# Designing a nanobody against UPF0122 protein GXZ77_09330

The target is UPF0122 protein GXZ77_09330, from Eubacteriales.

Target sequence: MPNDKLLKTLLYDFYGDLLTDKQRAYYSLRHNEDLSLAEIAEQAGISRQGVHDILTRAENTLIQTEDKTGLIRRFTQLQKDIDAALEIVAKLEEAVADEPAAQLIRELEDILGRMKG

Starting nanobody: QVQLQESGGGLVQPGSSLRLSCAASGFTSSVAYMHWVRQAPGKGPEWVSIIFDLIDDTNYATSVKGRFSISRDNPSKTLYLQMNSLRPEDSAVYYCARSKPGFESDPYDIGAFDYRGQGTQVTVSS

The two are predicted to dock like this:
């Protein structure tokens, strides 16, 4: 199941420091604490439209930064490549019984596992 | 100026495979959900598959899971649908579509799609 929350979390983790304090707070309430816009508006003492405008600006900042830098895309591609490499390692473990080679395969798996974020 | 163009449809026998392509142009942002949707004669549109463009995470309608595979080519901005083990009930016009991530949008809501192509006909008959 595609995970929209994962996308929002990655945007926040990579670029959240680019947001103003208010934008960051509202983004976190919406996406980490799952408050509705109405709930955020009530808590913050502003209109629902005001919350909507702040979240729109915050989201645009995060998306535009990813469009310019591509850091999340590079990160996700690296994770896919590591997963593919780990699948190859699993096949090698099944195919290799010789202890010197089997130890090298286990070391490679350990290195790849540490590279996964 | 934003365009989606589907291709790769055709007339095939049950059990066959087809690969649909969707060429995308004119988009200024790659942070999007891309979809395949199909529509059989006399029926409403049916969502088929989604890929979260940025993170390459995917999902499928129950009716096609295990038989269809969505993918994309980042350099060419081409979206693909690999369709295996085709059945007569898969016959439809297939559309690619785009939706924007948002804090109030349901990525699976067909009515919220920003853009849709012209479609490509897939006919599976014995």

All structures and shifts in binding described here are computed predictions, not measurements.

## CDR2 and the target's N-terminus

Round 1 makes Y33G and F52S in the binder (numbered sequentially along the chain). Y33 hydrogen-bonds to target D4, and F52 rests against target P2, N3 and D4. The pair seems to diminish predicted affinity greatly, so the starting design remains the running best. No reliable bound structure emerges. Removing both rings probably leaves the target's N-terminus unsupported, though their effects can't be separated.

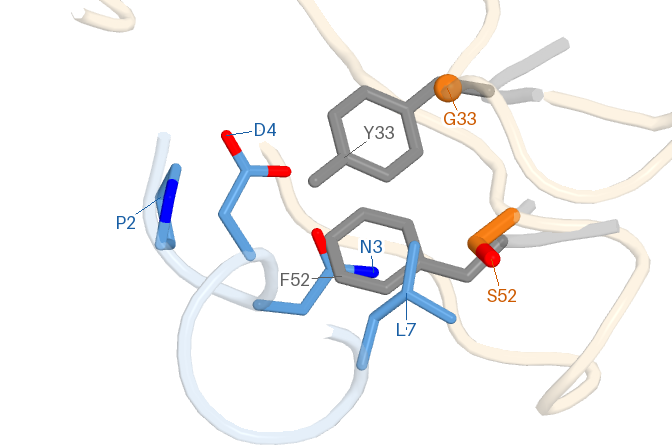
Y33G and F52S near target P2, N3, D4 and L7, with old side chains gray, new ones orange and target residues blue. Only one of the repeated predictions is pictured each time, with dashes for its possible hydrogen bonds; a bond that most other predictions lack is treated as absent in the text.

Round 2 tries F52I, replacing that same phenylalanine, and D53M, where the binder backbone hydrogen-bonds to target R73. Under this variant, interaction with the target is predicted to be favored, and it becomes the running best. I52 touches target P2 and L7, and binder V31 also reaches that leucine. M53 has no stable partner, and binder N74 loses its bond to target R73. Better hydrophobic cover of target L7 may outweigh the lost polar contacts.

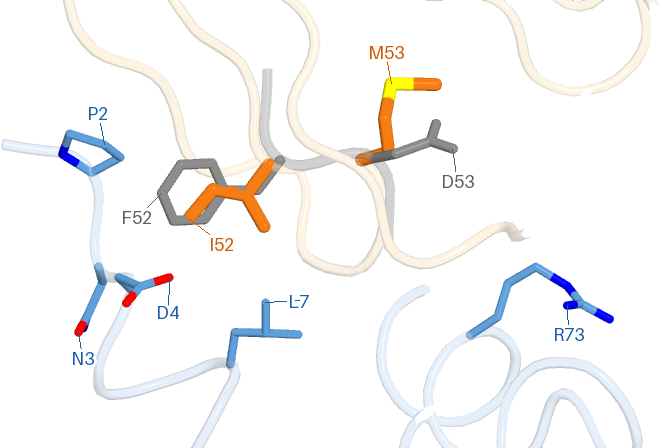
F52I and D53M beside target P2, N3, D4, L7 and R73.

Round 3 combines I52S, at the new isoleucine, with E104D. E104 lies against target L37 and forms a salt bridge with target R48. Incorporating both is expected to leave affinity about the same, so neither is kept. S52 makes no lasting contact, the shorter D104 loses the bridge, and binder L54 loses its backbone bond to target T76. The contacts don't explain why this costs so little.

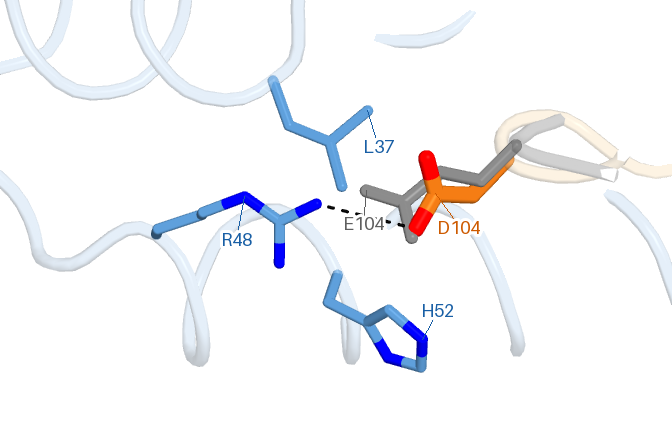
E104D with target L37, R48 and H52.

## CDR3 and the other loop contacts

Round 4 makes I50P and F103Y. I50 touches target P2, while F103 sits among target L37, H52, L55 and T56, its backbone bonded to target R30. The variant is modelled to bind about as strongly as the running best, which stays. P50 still meets target P2, and Y103 hydrogen-bonds to target H31 and E59. Those gains may be offset by losses along CDR3, including the backbone bonds to target K8 and R30.

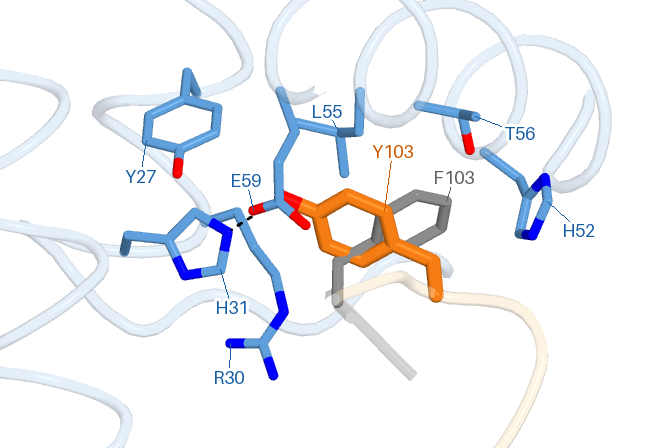
F103Y among target R30, H31, H52, L55, T56 and E59.

Round 5 pairs S30T with D57Y. S30 bonds to target D67 through both backbone and side chain, and D57 touches target P2 and N3, bonding to the latter's backbone. Here the changes lower predicted binding and are dropped. The variant can't be placed with confidence, so crowding of these polar contacts by larger side chains is only a guess.

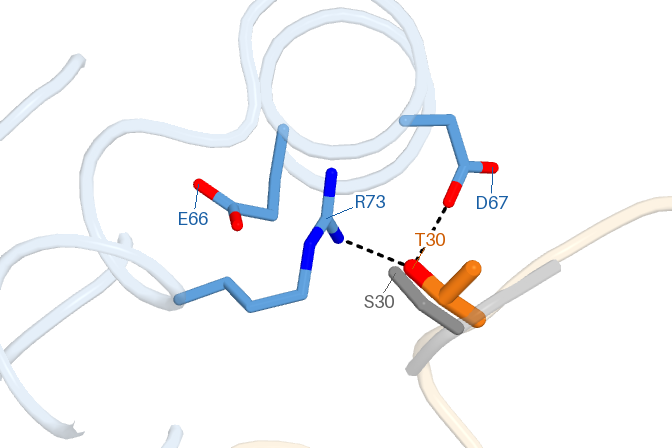
S30T near target E66, D67 and R73.

Round 6 tries I55M and Y108I. Binder I55 leans on target L6 and L7, and Y108 covers target M1 and P2. Once both are made, the modelled interaction is undermined, and the running best stands. M55 keeps only target L6, and I108 finds no consistent partner. Binder I52 also trades target L7 for D4, and binder E104 loses its salt bridge. Thinner hydrophobic packing plausibly contributes.

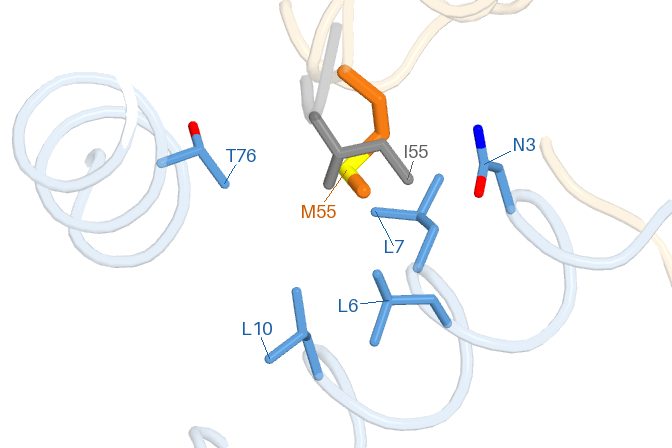
I55M with target N3, L6, L7, L10 and T76.

## CDR2 and the helix around target R73

Round 7 makes L54P and G102N. L54 nestles among target L7, E66, I72 and R73 with a backbone bond to target T76, and the G102 backbone bonds to target K8. The pair seems to enhance predicted affinity, and both changes carry forward. P54 touches only target R73, and N102 just grazes target K8. Binder Y33 and I52 now press against target D4, while binder D57 and N59 loosen their hold on the N-terminus. Proline restricts the backbone, so it may hold CDR2 in a useful shape, although N102 could share the credit.

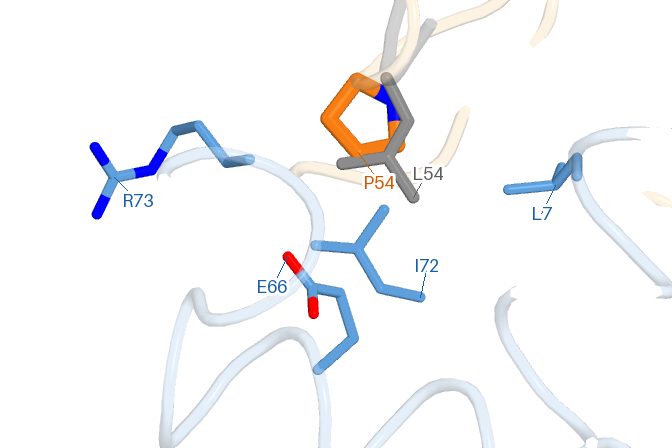
L54P beside target L7, E66, I72 and R73.

Round 8 combines V31R with F103Y. V31 sits against target I63 and E66, and F103 at this stage holds just its backbone bond to target R30. Under this variant, interaction is predicted to be strongly disfavored, and it is discarded. No dependable pose emerges. Since Y103 is tolerated in round 4, albeit in another background, suspicion falls on the long, charged arginine in a partly hydrophobic spot.

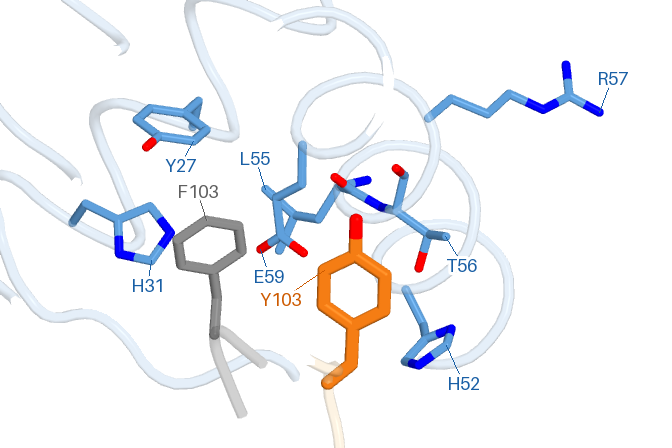
F103Y laid onto the earlier design's pose, near target Y27, H31, H52, L55 and E59.

Round 9 tries I52L and P54L. I52 now contacts target N3, D4 and L7, and P54 meets target R73. It seems from the prediction that this variant binds far less strongly than the running best. L54 regains target E66 and I72, but L52 keeps only target L7. Binder Y33 stops packing against target D4, binder I55 leaves target L7, and binder S30 loses its side-chain bond to target D67. The leucines may seat CDR2 in a way that strains its neighbors, and neither is kept.

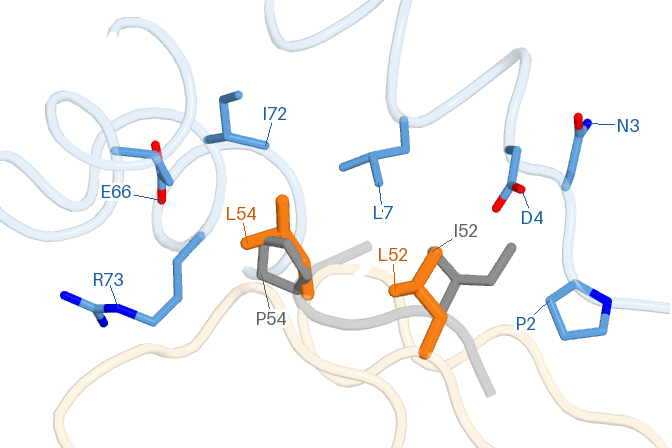
I52L and P54L with target N3, D4, L7, E66, I72 and R73.

Round 10 makes M53D and I55H. M53 only brushes target L7, whereas I55 lies against target L6 and L7. Incorporating them is predicted to reduce affinity sharply, so both are dropped. There is no trustworthy structure to inspect, but polar side chains probably suit this leucine patch poorly.

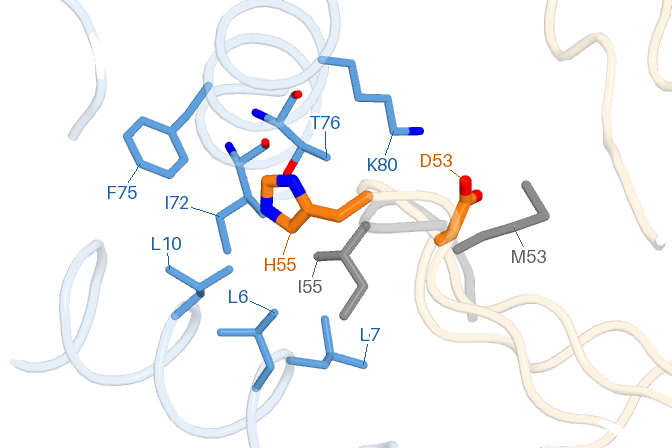
M53D and I55H laid onto the earlier design's pose, near target L6, L7, L10, I72 and T76.

Round 11 pairs P54G with T58S. P54 rests on target R73, and T58 hardly reaches target N3. Here computed binding falls steeply, and the running best holds. The binder's placement is uncertain. Glycine frees the backbone that proline restrains, which fits the idea that loop shape matters, though T58S may contribute.

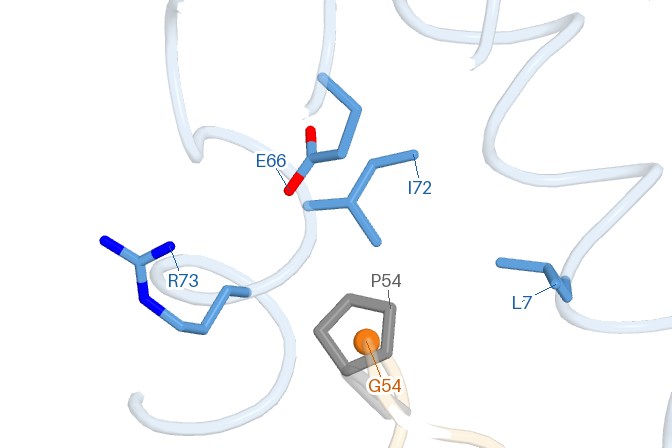
P54G near target L7, E66, I72 and R73.

Round 12 tries I52S and P54L, replacing the isoleucine against target N3, D4 and L7 and the proline against target R73. Once they are made, the predicted interaction is weakened, and neither stays. S52 has no firm contact, and binder Y33 again stops packing against target D4. L54 spreads over target L7, E66, I72 and R73, suggesting that extra contact here doesn't make up for poorer seating near target D4.

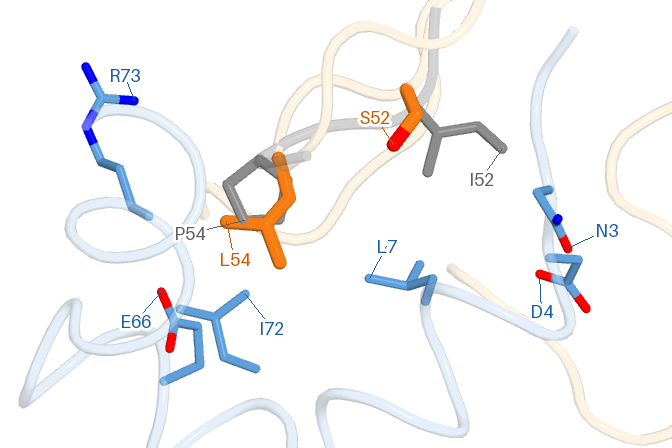
I52S and P54L beside target N3, D4, L7, E66, I72 and R73.

Round 13 makes P54F and F103W, at the contact with target R73 and the backbone bond to target R30, respectively. The pair seems to diminish modelled affinity severely and is set aside. No convincing complex emerges. Losing proline's restraint or having to fit bulkier rings could be responsible.

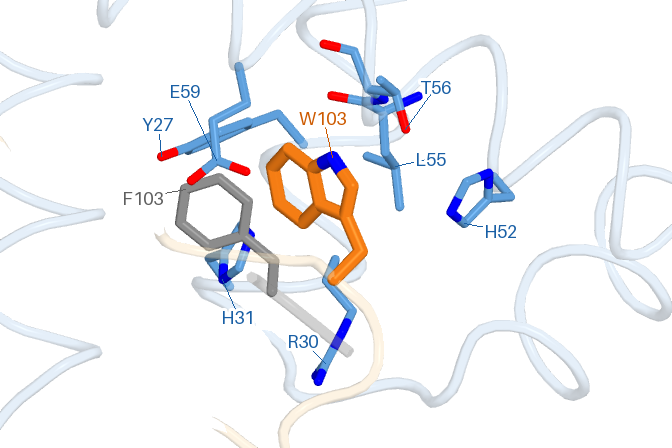
F103W among target Y27, R30, H31, H52, L55 and E59.

## Polar contacts across the loops

Round 14 combines D56E with D57T. Binder D56 lies against target K80 in a salt bridge, and D57 skims target N3 and L6. Under this variant, interaction is expected to be essentially unaffected, so the running best stays. E56 keeps the bridge, T57 remains peripheral, and binder P54 picks up target I72. Either acid apparently serves the flexible lysine.

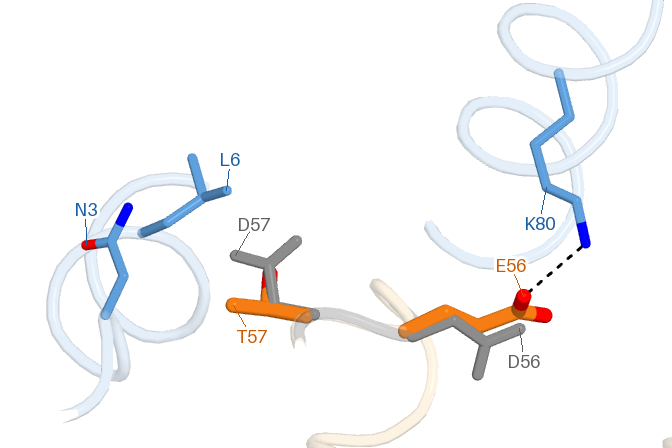
D56E and D57T with target N3, L6 and K80.

Round 15 repeats D56E at the bridge to target K80 and adds F103L, where the backbone bonds to target R30. The variant is predicted to bind about as strongly as the running best and isn't adopted. Both interactions survive, L103 touches target L55, and binder P54 again reaches target I72. Position 103 seems not to need an aromatic ring.

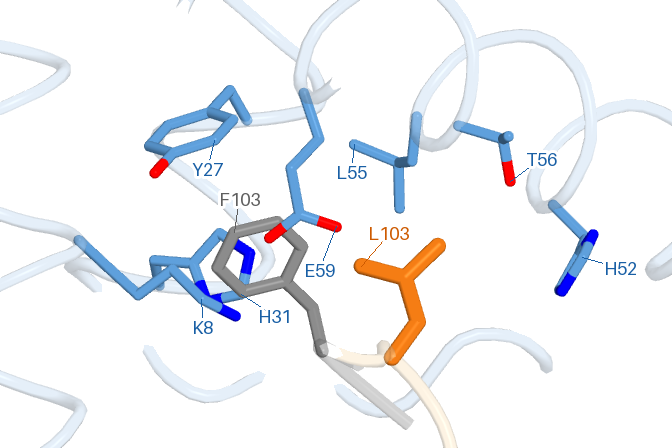
F103L near target Y27, H31, H52, L55 and E59.

Round 16 tries S29K and Y33Q. S29 hydrogen-bonds to target D67, while Y33 both bonds to and rests against target D4. Incorporating these cuts predicted affinity heavily, and they are dropped. The bound arrangement is unresolved. Glutamine may be a poor substitute for the ring's packing, and lysine, despite its complementary charge, may not reproduce serine's short-range bond.

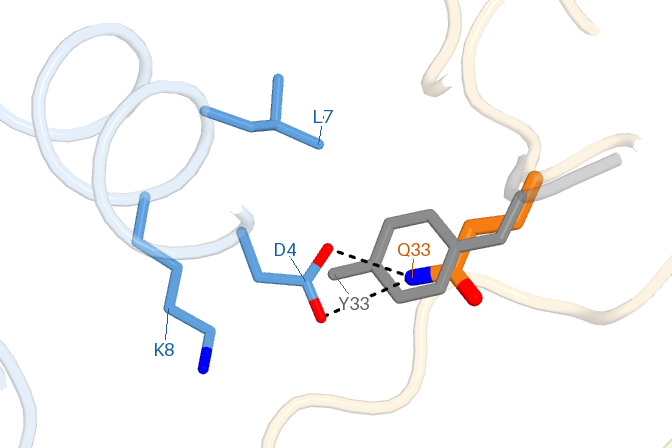
Y33Q beside target D4, L7 and K8.

Round 17 makes A32Y and F103S. A32 has no persistent target contact, and F103 offers its backbone bond to target R30. Here the changes raise predicted binding, giving a new running best. S103 keeps that bond, touches target L55 and hydrogen-bonds to target H31 and E59. A small hydroxyl side chain may reach these partners without disturbing CDR3 as tyrosine appears to in round 4. Y32 has no regular partner on the target but could help indirectly.

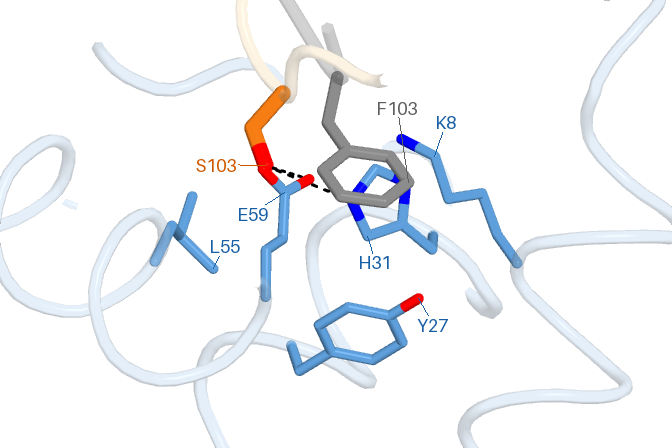
F103S with target K8, Y27, H31, L55 and E59.

Round 18 pairs I52S with P101N. I52 sits against target D4 and L7, and P101 against target I63. Once both are made, the computed interaction is badly undermined, and neither is kept. S52 bonds to target D4, N101 makes only glancing contacts, and the binder shifts. The side chains of binder S29 and S30 leave target D67, with S30 turning to target E66, and binder V31 loses target L7. Losing nonpolar support in both loops probably lets the binder slide.

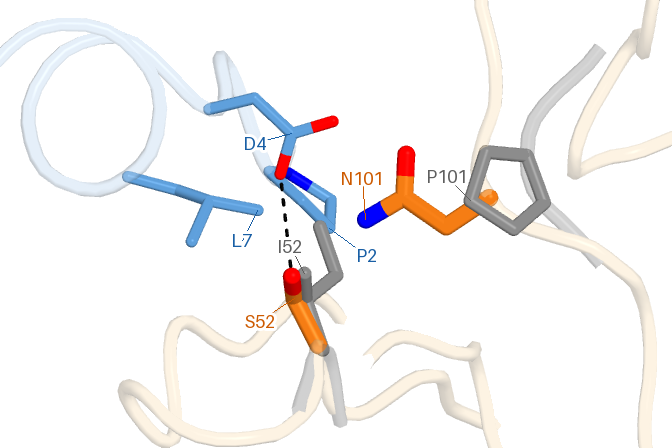
I52S and P101N near target P2, D4 and L7, with the old binder laid onto the new pose.

## The whole interface

The best design comes from round 17 and carries A32Y, F52I, D53M, L54P, G102N and F103S. It is predicted to bind far better than the start, with moderate confidence in the modelled interface.

Final sequence: QVQLQESGGGLVQPGSSLRLSCAASGFTSSVYYMHWVRQAPGKGPEWVSIIIMPIDDTNYATSVKGRFSISRDNPSKTLYLQMNSLRPEDSAVYYCARSKPNSESDPYDIGAFDYRGQGTQVTVSS

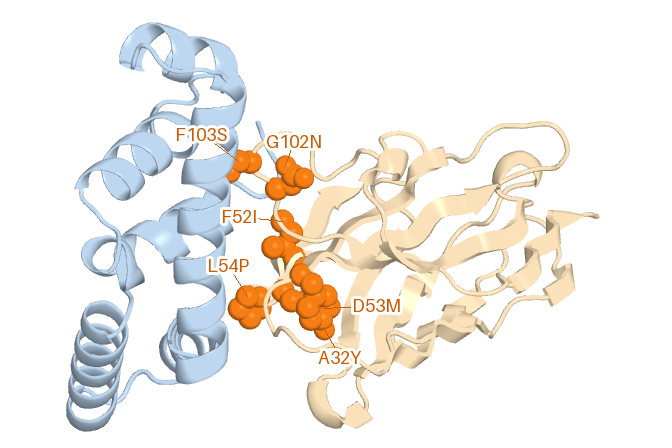
The final complex, with the target pale blue, the binder pale orange and side chains that differ from the start as orange spheres.

The predictions favor hydrophobic cover of target L6, L7 and I63, supplied by binder V31, I52, I55 and P101, with binder Y33 packing against and bonding to target D4. At binder position 54 they favor proline, probably for its shape, as every variant replacing it fares worse.

Around that core, they favor serines at binder 29 and 30 for target D67, a small hydroxyl at binder 103 for target H31 and E59, and either acid at binder 56 for target K80. The bridge from binder E104 to target R48 looks less essential.

They argue against polar or charged replacements in the hydrophobic patch, removing the ring at binder 33, and glycine or bulky residues at binder 54. Every round changes two residues, so each single-position preference is an inference. Context also seems to matter: serine at binder 52 is tolerated in round 3, yet appears in variants predicted to be weaker once P54 and N102 are in place.